# Mutating a nanobody against an archaeal SAP domain-containing protein

The target is a SAP domain-containing protein from a Euryarchaeota archaeon: MSLASLLETHVKKDDLLKVNKGLGIQARGTKAELTKALLAVTDSSPTRTLTLFNKEVLQQICRKIGSSPTGTKEQLIKRIYSKELRPRK

The starting nanobody, numbered sequentially along its chain rather than by an antibody scheme: QVQLVETGGGLVQAGGSLRLSCAASGNISSIDVYGWFRQAPGKQRELVAAIILDRVTIYADSVKGRFTISRDNTKGSVYLQMNSLKPEDTAVYYCAAGDGGIAIEDWDYWGRGTQVTVSS

Predicted complex (target, then binder):
């Protein structure tokens, strides 16, 4: 799935809002608007984007996609990328 | 516990440069995020730059192209190189660290701050 779709589907609006507030970017509007503003800052890079969330949010994403929520922040990001974001062969 | 100590602030003329240093000590092995914030009189504290997992860097729009955050893994130090300084950059600069993301609530540790004053 796309990175935008992953964020809109599996990340809470409040968590997107908190990240956008932390960055000092658009922190009002719909979940789609918050996602668009975030991806503009990270150039839609999966790794740059996912690293902005704390471990708890990454664990929630892992649970929702059926991946293990254990391990380091870096391990969680790699699982999310491999399962949902990696381009097909 | 983590302790953060900033150095390198001072008075500089517009167009000049300064390099801020932050020495991090204590139980820093769990720290994923380091950053610099600034606060001008009468204004809210704002993120200037962050470095995450020692490689992902984020900058406020107002400092992009002028400021560079970096970290020395061997010393546990975080730096902010500030070039082309403007009077608007005048503020107290704070080093901060956390084990979470970029959200304001995720910054657990703060230095005491160092004054940067840019004269016109």

All structures and effects on binding described here come from computation, not experiment.

Mutant 1. The starting design, our first incumbent, receives G100->E, G101->Y and I104->Y in CDR3. Binder G100 makes a backbone hydrogen bond to target K73, G101 grazes target L52, F53, N54 and K73, and I104 rests on target G22. The mutant is far inferior by the score. No reliable pose emerges. Replacing the glycines may crowd or strain the loop, but no single mutation can be blamed.

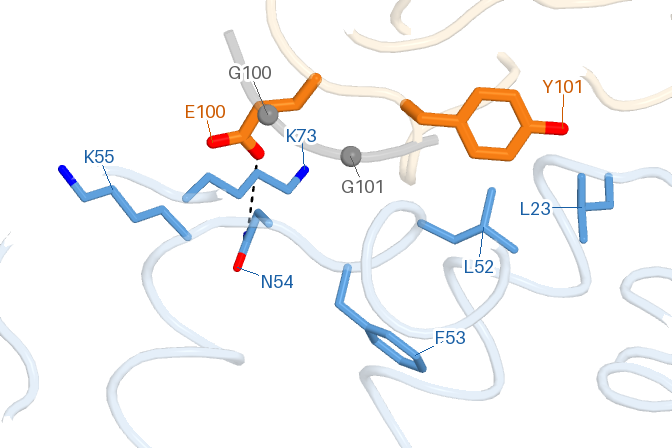
G100->E and G101->Y with target L23, L52, F53, N54, K55 and K73; in the close-ups, old side chains are gray, new ones orange and target residues blue. These views use one predicted model apiece and draw its polar contacts as dashes; the discussion ignores those that don't recur across predictions.

Mutant 2. D99->H changes a CDR3 residue that has no persistent contact with the target. Predicted binding is essentially unchanged, and the incumbent stays. Histidine finds no steady partner either, although binder framework residue L47 now packs against target L23. The negative charge at position 99 appears dispensable.

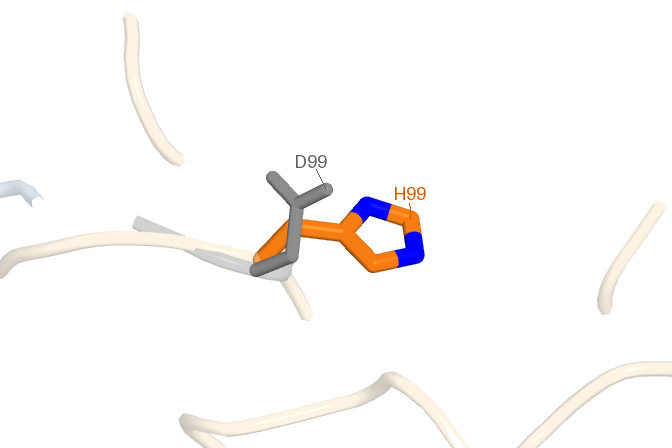
D99->H, with no target residue near enough to be drawn.

Mutant 3. G101->S, I102->V and D106->L alter CDR3 together. Binder G101 lightly touches the target, and D106 packs against and hydrogen-bonds to target N54. Binder I102 lies on target V19, L23 and L52, with a backbone-to-backbone hydrogen bond to L52. The combination is predicted to weaken binding greatly, and the model cannot place it with confidence. Valine offers less hydrophobic surface and leucine cannot make the aspartate's side-chain hydrogen bond, but these possible costs are not separated.

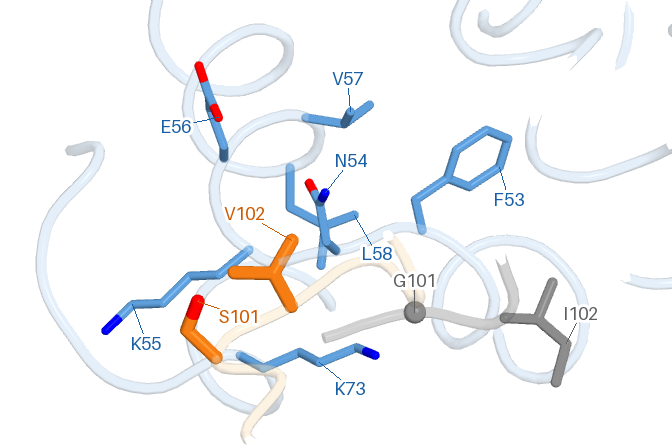
I102->V and G101->S, laid onto the incumbent's pose, with target F53 through L58 and K73.

Mutant 4. Here the mutations are G101->E, A103->W and D106->E. Binder G101 sits close to the target, A103 packs on target K18, and D106 hydrogen-bonds to target N54. By the score, this mutant is far inferior, and its pose is uncertain. All three side chains grow, so the loop may no longer fit against the surface.

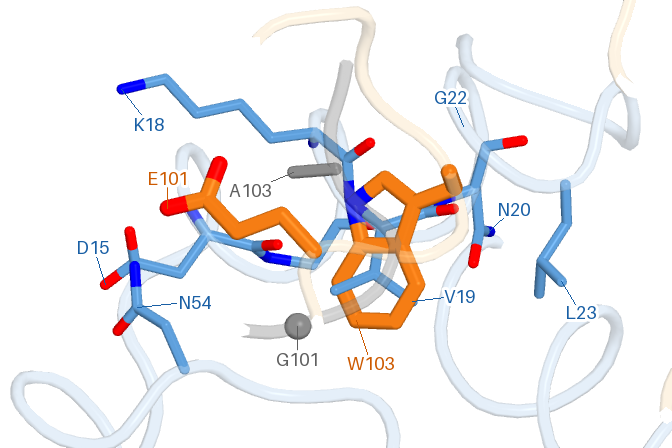
A103->W and G101->E, laid onto the incumbent's pose, with target residues including K18, V19, G22, L23 and N54.

Mutant 5. V56->I enlarges a CDR2 residue that packs against R48 in a target helix. The score barely moves, so the incumbent is kept. Isoleucine retains R48 and also reaches target T51, while binder L47 touches target L23. There seems to be room for the extra carbon, but added contacts need not bring a predicted gain.

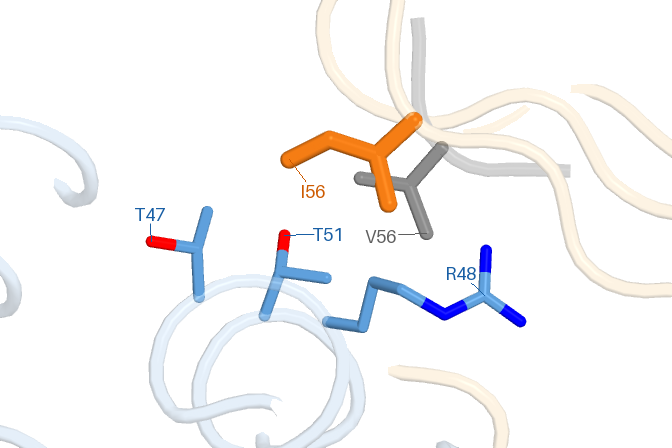
V56->I with target T47, R48 and T51.

Mutant 6. R55->G removes the CDR2 arginine that forms a salt bridge with target E74. This is predicted to diminish binding. Glycine has no lasting contact with the target. The lost charge pair is the simplest explanation, though glycine may also loosen the loop.

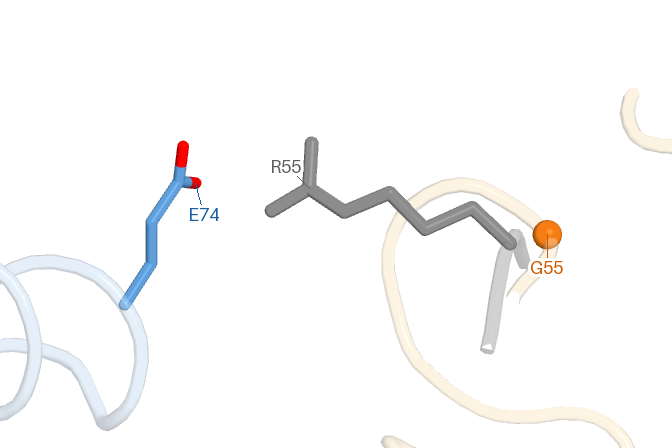
R55->G with target E74.

Mutant 7. I102->L swaps one isomer for another at the CDR3 position covering target V19, L23 and L52. Binding is predicted to weaken sharply, and no dependable pose is found. The two residues are similarly hydrophobic, so shape is the likely cause: leucine branches one carbon farther from the backbone and may not fit this patch.

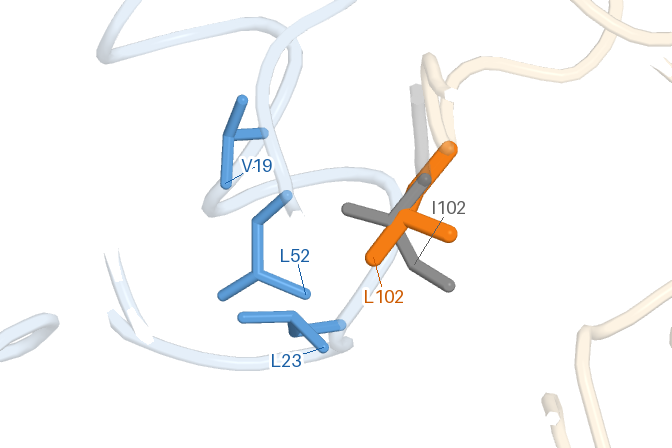
I102->L with target V19, L23 and L52.

Mutant 8. D99->H is paired with I104->P in CDR3. Binder D99 has no steady partner, while I104 lies against target G22. The pair is predicted to boost binding and becomes the incumbent. P104 packs on target K21 and G22, binder I102 gains G22, and binder L47 meets target L23; H99 still has no stable contact. Since D99->H alone was neutral, proline probably supplies the benefit, perhaps by stiffening the loop, although it may need the histidine alongside.

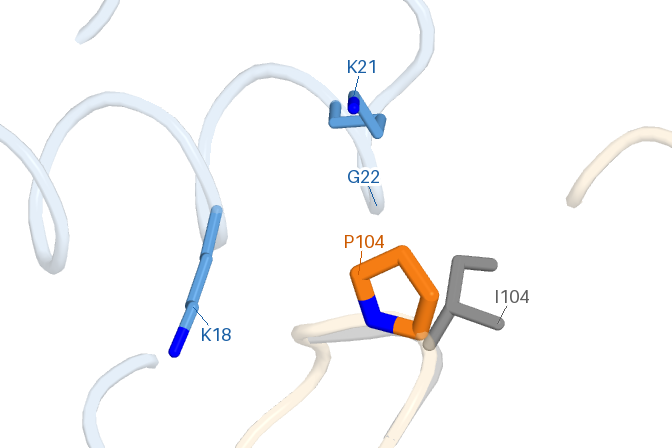
I104->P with target K18, K21 and G22.

Mutant 9. V33->I lengthens a CDR1 side chain that does not steadily touch the target. The mutant is superior by the score and takes over as incumbent. I33 has no steady target contact either, and packing is lost between binder V56 and target T51 and between binder I102 and target G22. The contacts do not explain the gain; better packing within the nanobody is one possibility.

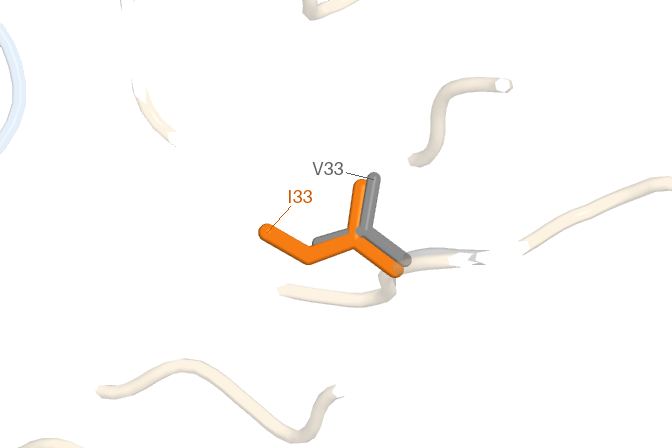
V33->I, with no target residue within drawing range.

Mutant 10. V56->L in CDR2 accompanies I102->G and A103->S in CDR3. Binder V56 packs on target R48 and A103 on target K18, while I102 covers the hydrophobic patch and bonds to the backbone of target L52. Together they are predicted to diminish binding severely, leaving no trustworthy pose. Several packing contacts are altered at once, so we cannot assign the loss to any one of them.

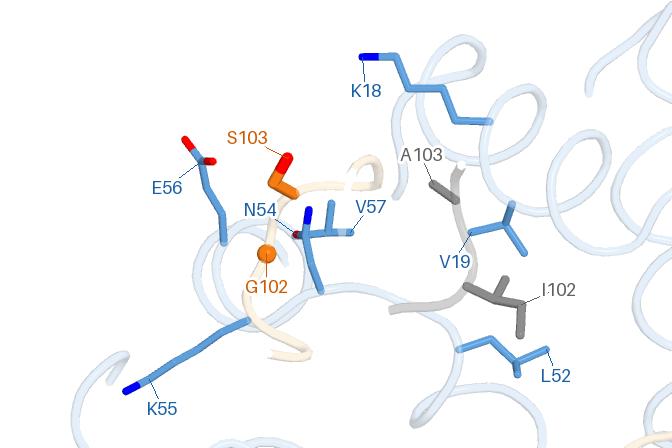
I102->G and A103->S, laid onto the incumbent's pose, with target residues including K18, V19, L52 and N54.

Mutant 11. L53->P in CDR2 accompanies I102->G and W107->Y in CDR3. Binder L53 only brushes target T51, I102 lies on target V19, L23 and L52, and W107 has no steady contact. This combination is predicted to strengthen binding and is the new incumbent. G102 gives up the side-chain packing but keeps the backbone hydrogen bond to target L52; neither P53 nor Y107 steadily touches the target. The pose shifts, and binder D32 in CDR1 now forms a salt bridge with target K55, packs on T72 and hydrogen-bonds to the backbone of K73. Binder V56 and T57 lose target R48, and P104 loses target K21. The new polar contacts plausibly outweigh these losses, but no one mutation earns the credit. Comparison with mutant 10 shows that glycine at 102 fares differently depending on its companions.

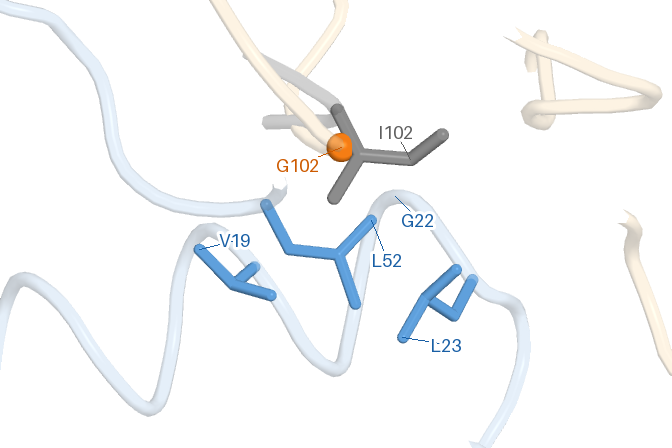
I102->G with target V19, G22, L23 and L52.

Mutant 12. D54->P places a proline right after P53 in CDR2, replacing an aspartate with no regular target contact. The result is far inferior by the score, with no convincing pose. Aspartate often stabilizes tight turns, and proline, with its restricted backbone, may be unable to support this one.

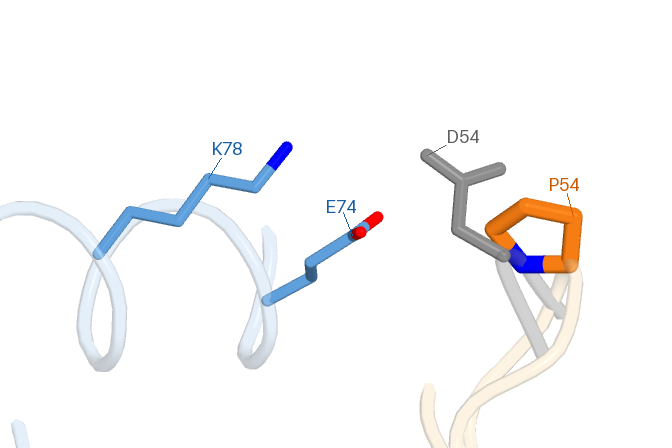
D54->P, laid onto the incumbent's pose, with target E74 and K78.

Mutant 13. D32->L replaces the CDR1 aspartate that pairs with target K55, packs on T72 and K73, and hydrogen-bonds to the K73 backbone. A large drop in binding is predicted, and the model settles on no reliable pose. Leucine is similar in size but can form neither the salt bridge nor the side-chain hydrogen bond, suggesting that these interactions anchor the shifted pose.

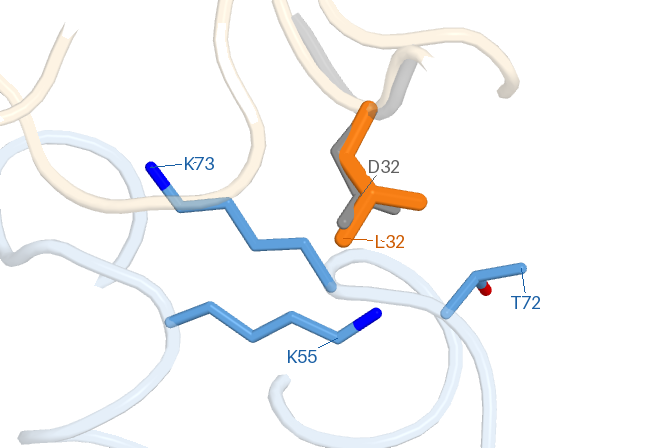
D32->L, laid onto the incumbent's pose, with target K55, T72 and K73.

Mutant 14. I33->V restores the original CDR1 valine, and P53->E puts an acid in CDR2. Binder I33 just grazes target T51 and K73, and P53 has no steady partner. The pair is predicted to weaken binding greatly. Binder V33 and I52 pack on target K73, but E53 lands near the like charge of target E74. Binder E46 also loses target G24, and D106 loses its packing on target K18. Repulsion is a likely contributor, though removing the proline or undoing the gain of mutant 9 may matter too.

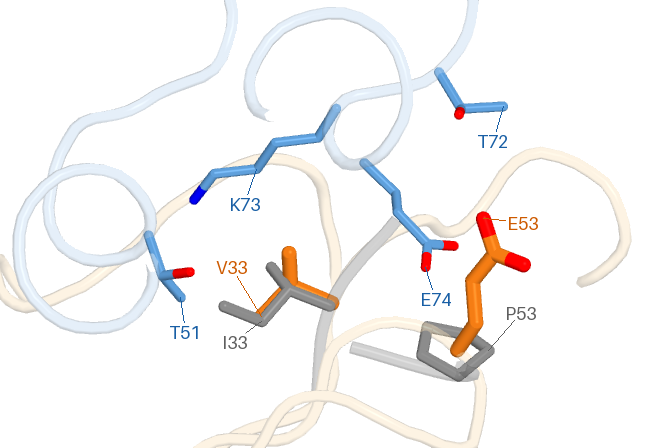
P53->E and I33->V with target T51, T72, K73 and E74.

Mutant 15. D54->Y puts an aromatic ring in place of the CDR2 aspartate, which has no steady target partner. The score rates this mutant far inferior. Y54 packs on target T47 and binder V56 regains target R48, so the contacts do not account for the loss. As with mutant 12, the aspartate may be needed to shape its own loop.

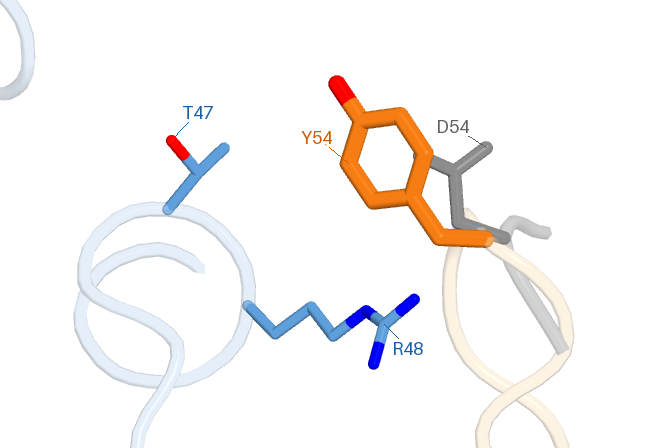
D54->Y, with the incumbent laid onto the mutant's pose, beside target T47 and R48.

Mutant 16. G102->L adds a hydrophobic side chain to the CDR3 residue whose backbone bonds to target L52. Predicted binding is greatly diminished, and the pose becomes uncertain. Leucine has now fared badly as a replacement for both isoleucine and glycine. Its shape probably prevents the loop from seating against target V19, L23 and L52.

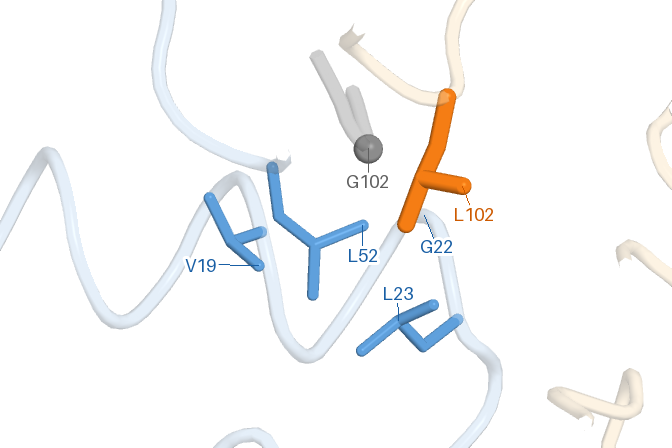
G102->L with target V19, G22, L23 and L52.

Mutant 17. P104->Y replaces the CDR3 proline, which now only skims target G22. This is predicted to weaken binding substantially. Tyrosine makes only glancing contact with target K18 and G22, and the pose moves. Binder D32 trades its K55 salt bridge, T72 packing and K73 backbone bond for a salt bridge to target K73 and packing on T51, while binder I52 meets target L52. Proline thus seems to matter more for holding the loop in position than for what it touches.

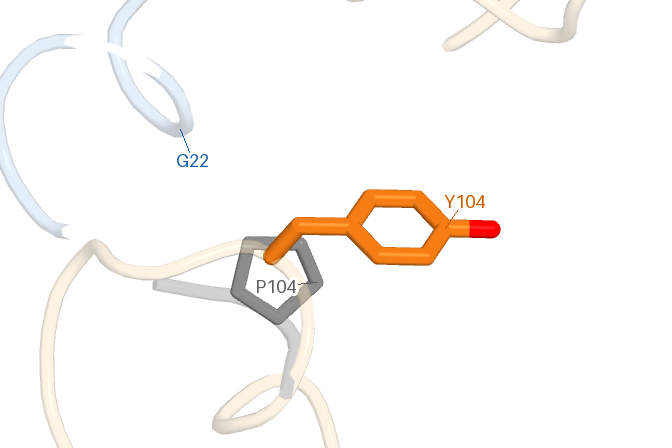
P104->Y with target G22.

Mutant 18. D54->G in CDR2 is combined with G101->F in CDR3. Binder D54 has no steady contact, and G101 lies lightly against target T51, L52, F53 and K73. The mutant is far inferior by the score and cannot be placed reliably. A loosened CDR2 turn, a ring too large for the space at 101, or both could be responsible.

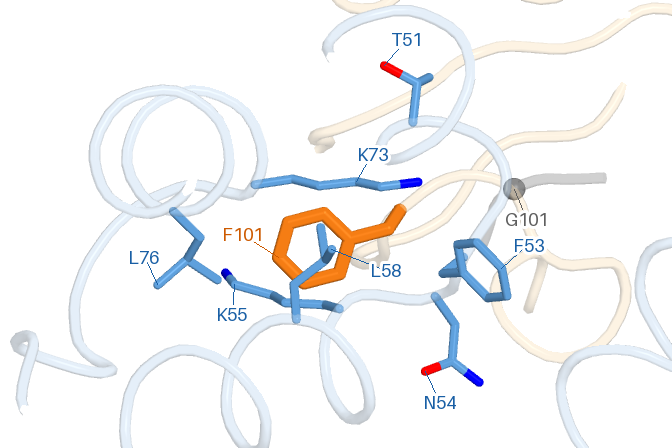
G101->F, laid onto the incumbent's pose, with target residues including T51, F53, N54, K55 and K73.

Mutant 19. D54->Y and I58->A in CDR2 join G101->Y in CDR3. Binder D54 lacks a steady partner, I58 packs on target R48, T51 and L52, and G101 grazes the target. The trio is predicted to diminish binding greatly, and no credible pose results. D54->Y was already costly alone, so the effects of trimming I58 and enlarging G101 remain unresolved.

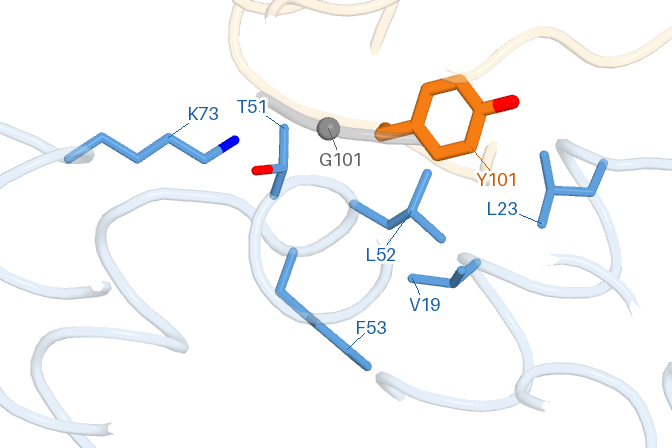
G101->Y with target V19, L23, T51, L52, F53 and K73.

The best design overall is mutant 11, which carries V33->I, L53->P, D99->H, I102->G, I104->P and W107->Y. It is far superior to the start by the score, and its interface is predicted with confidence.

Its sequence is: QVQLVETGGGLVQAGGSLRLSCAASGNISSIDIYGWFRQAPGKQRELVAAIIPDRVTIYADSVKGRFTISRDNTKGSVYLQMNSLKPEDTAVYYCAAGHGGGAPEDYDYWGRGTQVTVSS

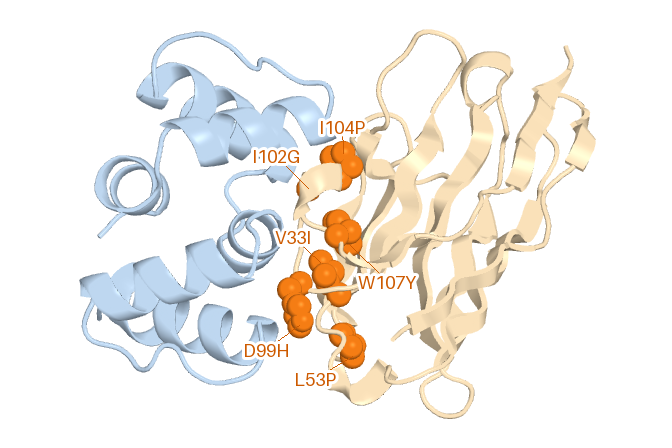
The whole final complex, with the target pale blue, the binder pale orange and the side chains that differ from the start as orange spheres.

What does this target want from a binder? The predictions favor an aspartate at binder position 32, engaging target K55 and the K73 backbone, and a CDR3 that lies close enough to hydrogen-bond through its main chain: H99 to target K55, G100 to K73 and G102 to L52. Binder D106 adds a salt bridge to target K18 and a hydrogen bond to N54, while A103 and E105 pack on K18.

In CDR2, hydrophobic I52, V56 and I58 cover target T47, R48, T51, L52 and E74. Binder R55 helped in the starting pose by pairing with target E74, though that bridge is absent from the final interface. The framework contributes too, untested by mutation: binder Q44, E46 and L47 meet target K21 through G24, and binder D61 and K64 meet target V41 and D43.

The predictions also favor keeping binder I33, D54 and P104, which probably act through shape more than direct contact. They argue against leucine at 32 or 102, tyrosine at 104 and, less certainly, an acid at 53 near target E74. Glycine is the safest choice at 101: every mutant replacing it fared far worse, although each carried other mutations as well.